Mutational analysis of a minibinder designed against a Klebsiella pneumoniae substrate-binding domain-containing protein

The starting design was an 87-residue minibinder that laid two long helices, joined by a loop, across its target, a substrate-binding domain-containing protein from Klebsiella pneumoniae.

Target sequence: MSHSQLPFVSCESICSVTKLISEKAELFDEFWFLGGDIQISTIRERLIGFRKGLKKAGLKLNKEWIVYDKYHENLGYHLMEKITKKIGRLPKAIFTPSGNLLDGVLLYLKDNKVAQNEIYLCSYDYNMYHDFLFYDVDILSQDYEQLARHCFINIQHLINKHAVEHR

Starting binder sequence: MTNAELKREVAEGIRAAFAVLRREAEGLELDYRHRLSDFKGWGFRSPGVQRIFEDLARQTYEENHRRLVGAFAKENRAALRSLAAVT

Computed backbone of the complex, before any changes:
């Protein structure tokens, strides 16, 4: 039964995405997840966090907001094309679960001369070249030290309990 | 719990932690590979500008990978030291 606490990776990525989305989704009546390949476990975790964030914000999920596909070049760009063609306008708020999806979205916005404040953007992951692009994006960065600590907390607890029991 | 039982439980916990590390490292590498592939279609003004973006992406990947691996290595060393002290 104690093994159910060991998969902290699900908690860490899920928790940080949930927090961001729950804070921001209150500001919009739609919020899109532009995902990549959902067979990738980290993408699935961020989708879980996204859903939890919408629920906490009280924004009822519309299944059409979850858009994904297997990787192909500039996937984020093509997802933006698909969404805008389908709904006849830009989506109001977007979360990308990885930096390469964000890159495609940004390229689409630049190609279509979208103004800075026409769309809310948030993403998981950061790259140094993002500092040189014109669009503001709320970026989640992984806290690798906290992730590792969470994975080892129960191990340390077990060792400490043993030490007390055998003094 | 006996020392042998503790060692088995700790070993299993470490294996689970390293499964997490492996999954995260695979994600970092895949994102980096996809980004390099995407750059081929970005229409950079010159190969030199493209190389600058590729270098920045590589630096980000290498730093994140080093931090990820280092954080788990640090926690693993602390756990093994703690285990040795009580067994």
């Amino acid at each position: 039964m104690s093994h159910s606490q060991l998969p902290f990776v699900s908690c860490e990525s899920i928790c940080s995405v949930t927090k961001l989305i729950s804070e921001k989704a209150e500001l919009f009546d739609e919020f899109w997840f532009l995902g990549g390949d959902i067979q990738i476990s980290t993408i699935r975790e961020r989708l879980i966090g996204f859903r939890k964030g919408l629920k906490k914000a009280g924004l009822k999920l519309n299944k059409e907001w979850i858009v994904y596909d297997k990787y192909h070049e500039n996937l984020g760009y093509h997802l933006m094309e698909k969404i805008t063609k389908k709904i006849g306008r830009l989506p109001k708020a977007i979360f990308t679960p990885s930096g390469n999806l964000l890159d495609g979205v940004l390229l689409y916005l630049k190609d279509n001369k979208v103004a800075q404040n026409e769309i809310y953007l948030c993403s998981y992951d950061y790259n140094m070249y993002h500092d040189f692009l014109f669009y503001d994006v709320d970026i989640l960065s992984q806290d690798y030290e906290q992730l590792a600590r969470h994975c080892f907390i129960n191990i340390q607890h077990l060792i400490n309990k043993h030490a007390v029991e055998h003094r | 719990m006996t020392n042998a039982e503790l060692k088995r439980e700790v070993a299993e916990g470490i294996r689970a932690a390293f499964a997490v590390l492996r999954r995260e490292a695979e994600g970092l590498e895949l994102d980096y590979r996809h980004r390099l592939s995407d750059f081929k279609g970005w229409g950079f003004r010159s190969p030199g500008v493209q190389r600058i973006f590729e270098d920045l992406a590589r630096q980000t990947y290498e730093e994140n990978h080093r931090r990820l691996v280092g954080a788990f290595a640090k926690e693993n060393r602390a756990a093994l030291r703690s285990l040795a002290a009580v067994t």

The two ends of the binder and the adjoining helical turns gathered around the target helix running from Tyr144 to Ala163, making largely hydrophobic contacts. The end of the first helix and the loop met a more polar patch that included target Tyr71, Asn74, Asn100 and Asp103, while the early part of the second helix covered target Asn127, Met128 and Tyr129. All structures, and all verdicts on whether binding rose, fell or held, came from computation rather than measurement. Each design was made from, and compared with, the best one so far, called the baseline.

The first design carried Glu9Lys, in the first helix, where the glutamate rested against target Leu158. The mutation was predicted to be neutral and was not kept. Lysine made the same contact, suggesting that the aliphatic stem mattered more than the charge at its tip.

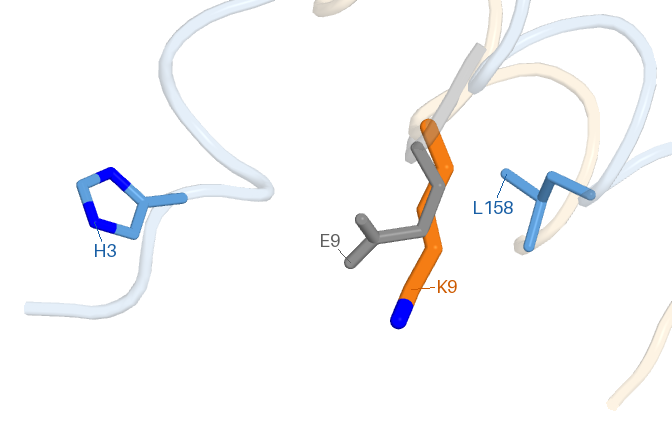
Glu9Lys near target His3 and Leu158, with the old side chain in gray, the new one in orange and target residues in blue. Here and below, any dashes link polar atoms that lie close in one sampled model; a bond that most other predictions lack is treated as absent in the text.

Glu24Leu and Asn64Tyr were introduced together. Glu24, in the first helix, hydrogen-bonded to target Gln142, touched Leu147 and lay near the like-charged Glu45; Asn64, in the second, leaned on target Tyr144. This design scored far below the baseline, and no reliable binding mode was found. A lost hydrogen bond or crowding by the tyrosine could have been responsible, but the effects could not be separated.

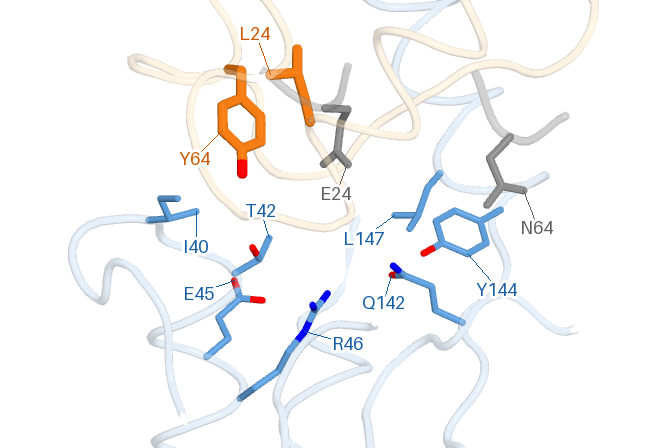
Glu24Leu and Asn64Tyr among target residues including Glu45, Gln142, Tyr144 and Leu147.

Ala78Thr altered a second-helix residue that only grazed target Gln156. The design ranked level with the baseline. Threonine was just as peripheral, and binder Ser37 lost a hydrogen bond to target Glu73 at no apparent cost.

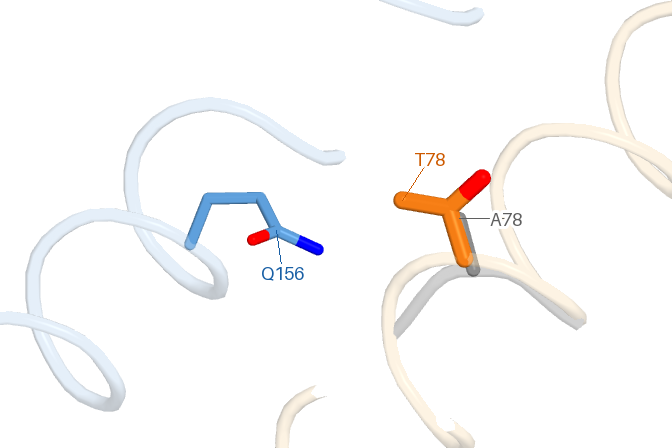
Ala78Thr beside target Gln156.

Phe53Met replaced an aromatic ring of the second helix that lay against target Tyr129. Predicted binding was essentially unchanged. Methionine maintained the contact, so a flexible hydrophobic side chain appeared able to stand in for the ring.

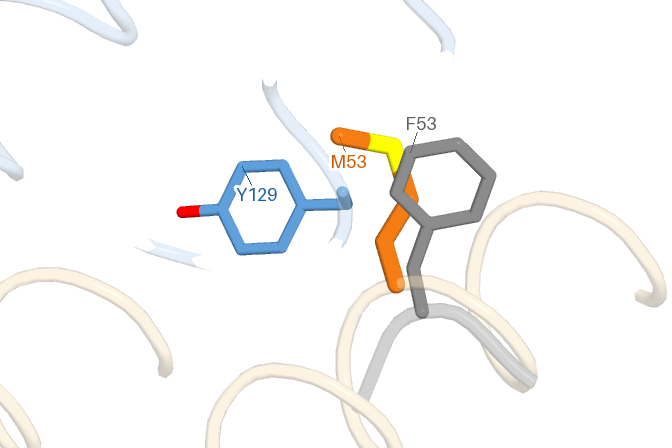
Phe53Met beside target Tyr129.

Arg35His fell late in the first helix, where the arginine formed a salt bridge with target Asp103, hydrogen-bonded to Tyr129 and packed against Gly99, Asn127 and Tyr129. The design outperformed the starting sequence in silico and became the baseline. Histidine gave up the salt bridge and the Asn127 contact but hydrogen-bonded to both Asp103 and Tyr129, still lying against Gly99 and Tyr129. The compact ring may have fitted this site better than a long, flexible arginine. Binder Asp38 now also lay against target Asp103, bringing like charges together.

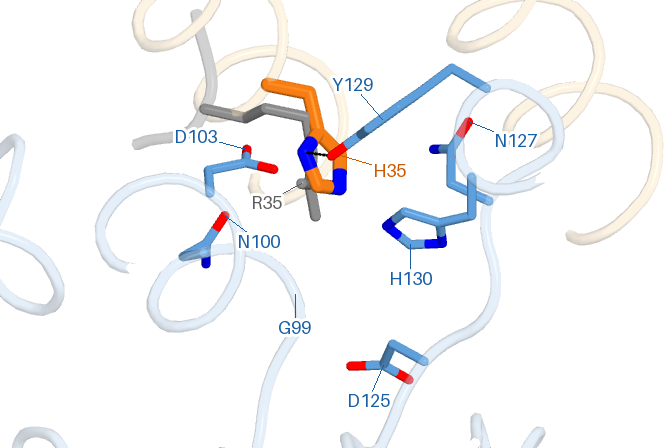
Arg35His among target residues including Gly99, Asn100, Asp103, Asn127 and Tyr129.

On the His35 background, Leu56Phe enlarged a second-helix residue nestled among target Met128, Tyr129 and Phe132. The mutation was predicted to weaken binding. Phenylalanine reached the same neighbors, so the contacts offered no clear explanation; a rigid ring may simply have fitted less comfortably than leucine.

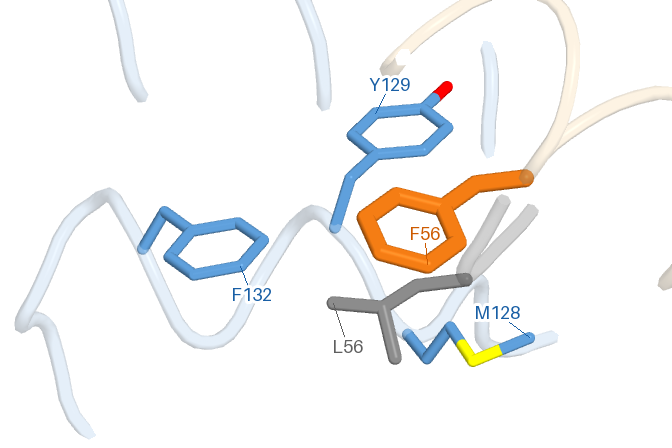
Leu56Phe with target Met128, Tyr129 and Phe132.

Glu9Leu placed a hydrophobic residue where the glutamate touched target Leu158. The design scored on a par with the baseline, which was retained. Leucine preserved the contact, and together with the lysine result this suggested that the position was indifferent to charge.

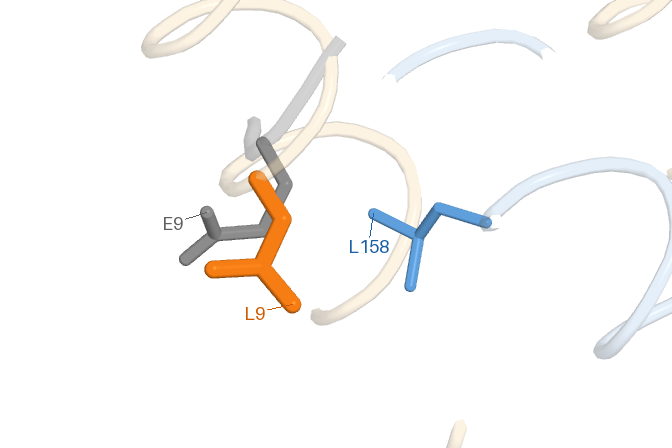
Glu9Leu beside target Leu158.

Phe53Gly and Val86Ala trimmed two residues of the second helix, the former in contact with target Tyr129 and the latter with Ile159, His162 and Ala163. The pair was predicted to be deleterious. Both replacements hardly reached their partners, and binder Leu56 and Gln59 lost touch with target Met128. A new salt bridge between binder Arg45 and target Asp111 evidently did not compensate. Lost hydrophobic packing was a likely cause, perhaps compounded by glycine's poor helix propensity, although neither mutation was tested alone.

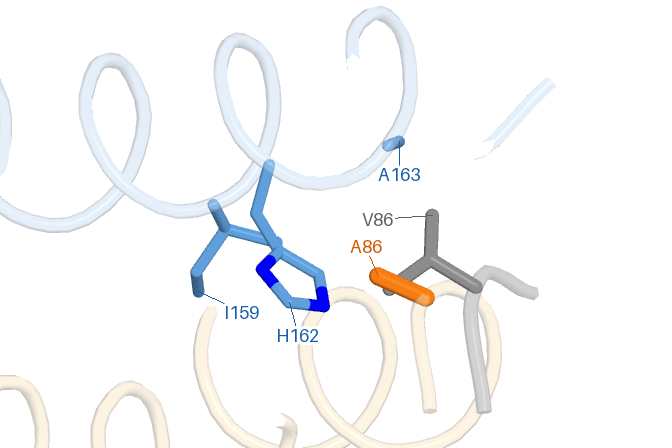
Val86Ala with target Ile159, His162 and Ala163.

Asn3Asp was combined with Asn64Thr. Asn3, at the start of the first helix, hydrogen-bonded to target His162, and Asn64 lay against target Tyr144. The design ranked lower than the baseline. Aspartate kept the hydrogen bond, and threonine touched Tyr126 as well as Tyr144, but binder Leu56 and Gln59 parted from target Met128. The second helix may have shifted unfavorably, though the loss could not be assigned to either mutation.

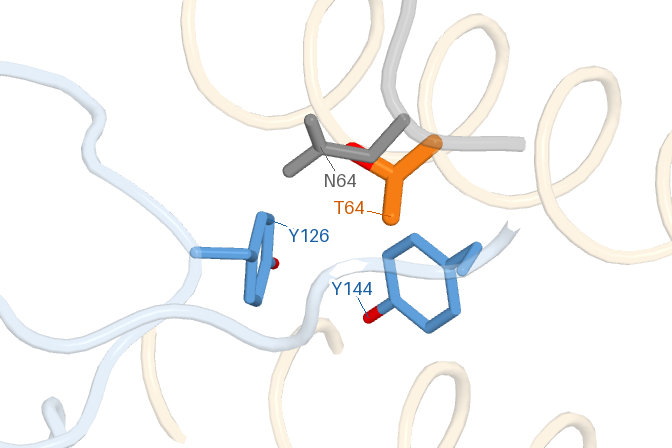
Asn64Thr with target Tyr126 and Tyr144.

His34Gln changed a first-helix residue that packed against target Tyr71 and Asn100 and hydrogen-bonded to the latter. No appreciable change in binding was predicted. Glutamine retained the packing without the hydrogen bond, which therefore seemed dispensable.

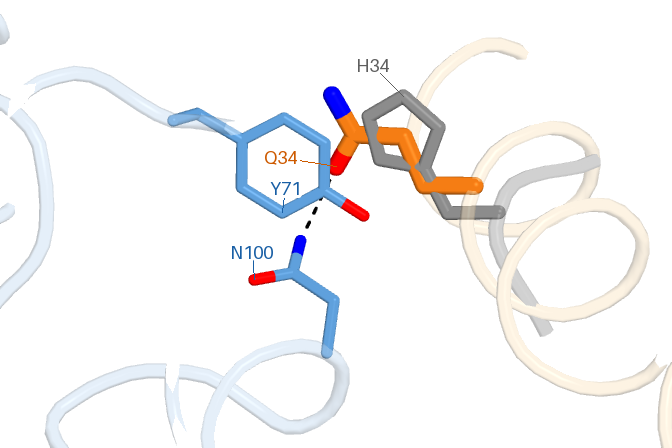
His34Gln with target Tyr71 and Asn100.

Asp31Glu lengthened an acidic side chain in the first helix that sat close to target Asp125. The design performed like the baseline in silico and was not adopted. Glutamate hydrogen-bonded to the backbone of target Gly99, and its own backbone bonded to Asn100, but it remained near Asp125. The added bonds may have been worth little while that repulsion persisted.

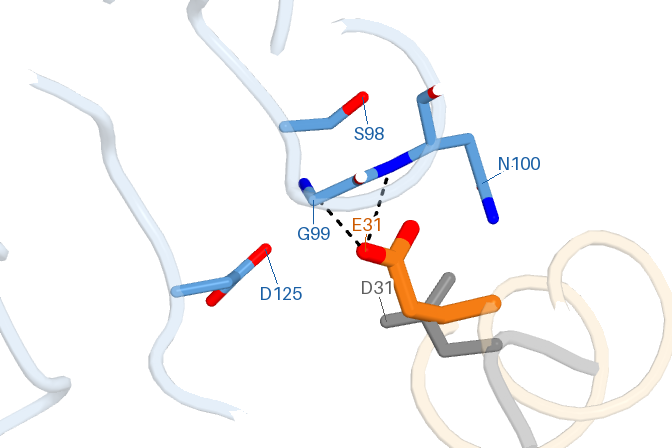
Asp31Glu with target Ser98, Gly99, Asn100 and Asp125.

Leu68Glu put a charge in the second helix where leucine packed against target Tyr144. It was predicted to be strongly deleterious, and the complex could no longer be modelled with confidence. Burying a carboxylate is costly, and doing so at this hydrophobic contact probably disrupted the interface or the binder's own packing.

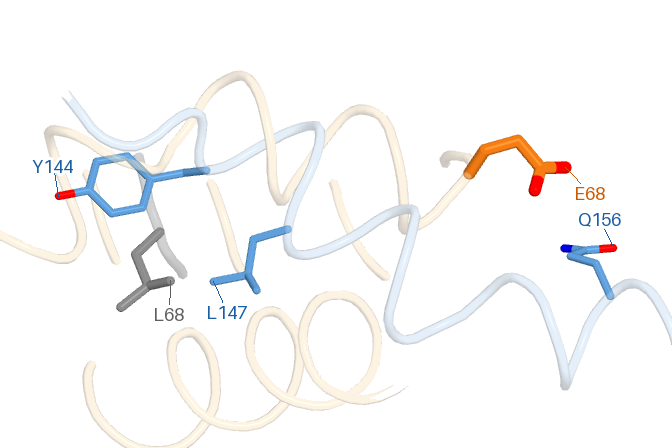
Leu68Glu, laid onto the baseline pose, with target Tyr144, Leu147 and Gln156.

Leu56Tyr and Glu75His were paired in the second helix. Leu56 contacted target Met128, Tyr129 and Phe132, while Glu75 lay along Ala148, Arg149 and Phe152. This design underperformed the baseline in silico. Histidine kept the glutamate's partners and added a hydrogen bond to target Glu145, whereas tyrosine retained only Tyr129. A poor aromatic fit at position 56 would agree with the phenylalanine result, but removing an acid beside target Arg149 may also have contributed.

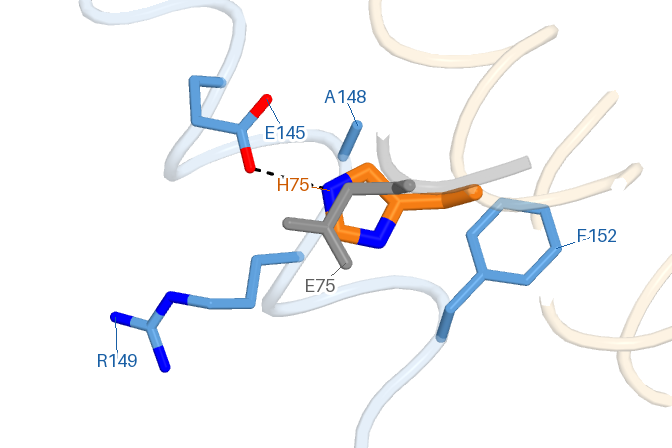
Glu75His with target Glu145, Ala148, Arg149 and Phe152.

Thr60Ser removed a methyl group from a second-helix residue that packed against target Asn127 and hydrogen-bonded to both that residue and the backbone of Met128. The design scored below the baseline. Serine kept the packing and the bond to Met128 but lost the bond to Asn127, and binder Trp42 drew away from target Leu106 and Leu107. The methyl group may have helped to hold the hydroxyl in position.

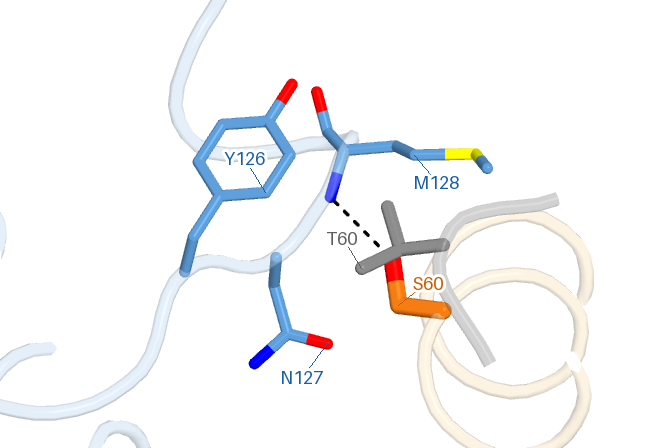
Thr60Ser with target Tyr126, Asn127 and Met128.

Thr60Leu exchanged the same threonine, with its bonds to target Asn127 and Met128, for a larger nonpolar residue. Binding was predicted to weaken sharply, and no dependable pose emerged. Leucine has no hydroxyl and was probably too bulky to lie so near the target backbone. Taken with serine, it pointed to a need for both threonine's shape and its hydrogen bonding.

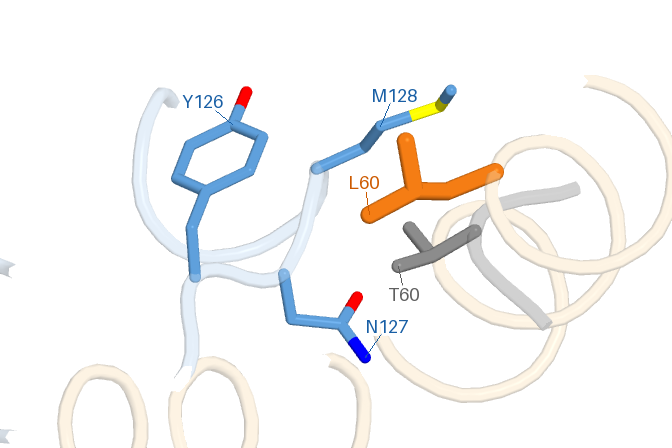
Thr60Leu, laid onto the baseline pose, with target Tyr126, Asn127 and Met128.

Gly41Arg added a long side chain in the loop, where glycine scarcely touched target Leu107. The design ranked alongside the baseline and was not kept. Arginine lay against target Glu73 and Asn74 and formed a salt bridge with Glu73, while binder Met1 lost contact with target Leu158. An ion pair at the edge of an interface competes with water, which may explain the lack of gain.

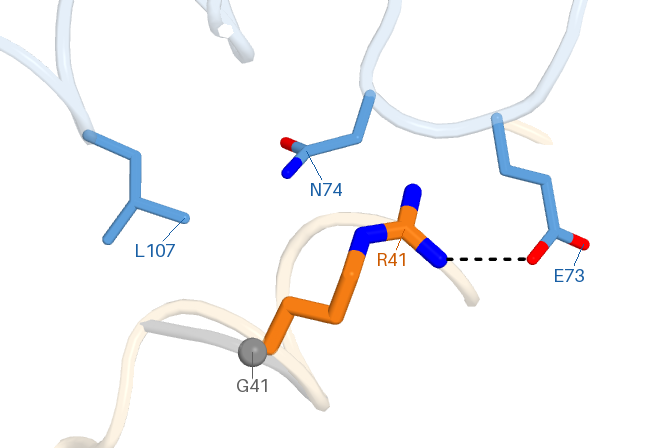
Gly41Arg with target Glu73, Asn74 and Leu107.

Met1Leu altered the binder's first residue, which packed against target Leu158 and hydrogen-bonded through its backbone to His162 and His166. The mutation was predicted to be deleterious. Leucine preserved the backbone bonds but no longer reached Leu158. Its shorter reach was a plausible cause, though an incomplete one, since the Gly41Arg design had lost the same contact without penalty.

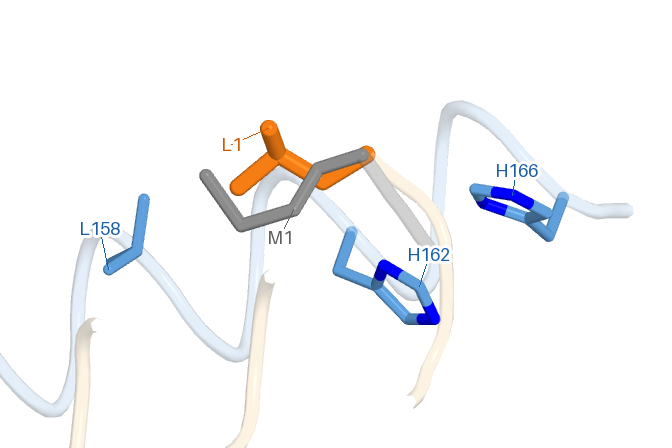
Met1Leu with target Leu158, His162 and His166.

Glu12Arg and Asp38Asn were made together in the first helix. Glu12 had no consistent partner on the target, whereas Asp38 pressed against the like-charged target Asp103. The combination was predicted to strengthen binding and became the baseline. Arg12 likewise found no partner, but Asn38 hydrogen-bonded to target Tyr71 and Asp103 and to the backbones of Asn74 and Asn100. An amide can donate hydrogen bonds where a carboxylate cannot, so turning a repulsion into a polar network was the likelier explanation. Neither mutation was tested alone, however, and Arg12 could have contributed through overall charge or helix stability.

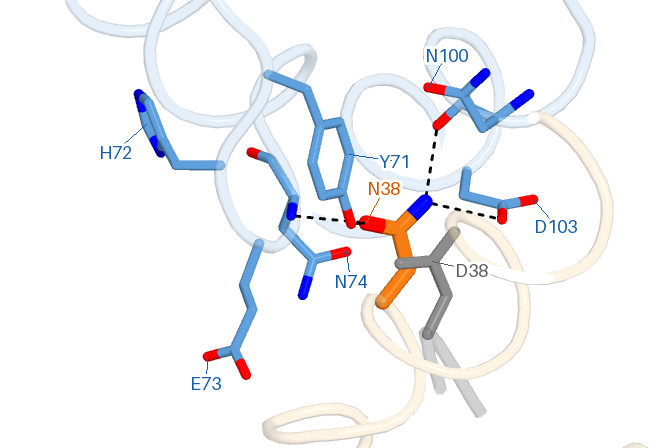
Asp38Asn among target residues including Tyr71, Glu73, Asn74, Asn100 and Asp103.

This design, carrying Glu12Arg, Arg35His and Asp38Asn, was the best overall. It ranked higher than the starting design, and its interface was predicted with confidence.

Final binder sequence: MTNAELKREVARGIRAAFAVLRREAEGLELDYRHHLSNFKGWGFRSPGVQRIFEDLARQTYEENHRRLVGAFAKENRAALRSLAAVT

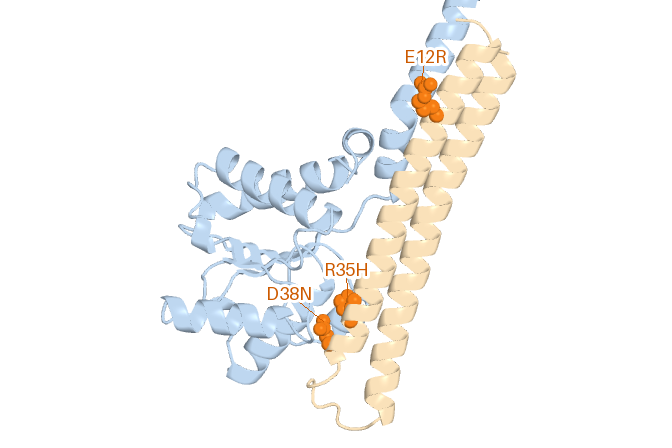
The whole final complex, with the target in pale blue, the binder in pale orange and the side chains that differ from the start as orange spheres.

Taken together, the predictions favored compact hydrogen-bonding side chains facing target Asp103, namely histidine at binder position 35 and, less certainly, asparagine rather than an acid at 38. Against target Asn127 and Met128 they favored threonine at 60, with neither the smaller serine nor the bulkier leucine serving as well. The neighboring surface of target Met128, Tyr129 and Phe132 was best matched by leucine rather than an aromatic ring at 56, and Tyr129 accepted either phenylalanine or methionine at 53.

Along the target helix beginning at Tyr144, the predictions favored leucine at binder position 68 and methionine at 1. Binder Leu6, Val10, Phe72 and Val86 supplied further hydrophobic cover there, although their individual contributions were not tested. Positions 9, 31, 34, 41 and 78 tolerated the substitutions tried without benefit, even when these added hydrogen bonds or a salt bridge. The changes most clearly to avoid were an acid at 68, a bulky nonpolar residue at 60 and the pairing of Glu24Leu with Asn64Tyr; trimming positions 53 and 86 together, or combining Asn3Asp with Asn64Thr, was also disfavored.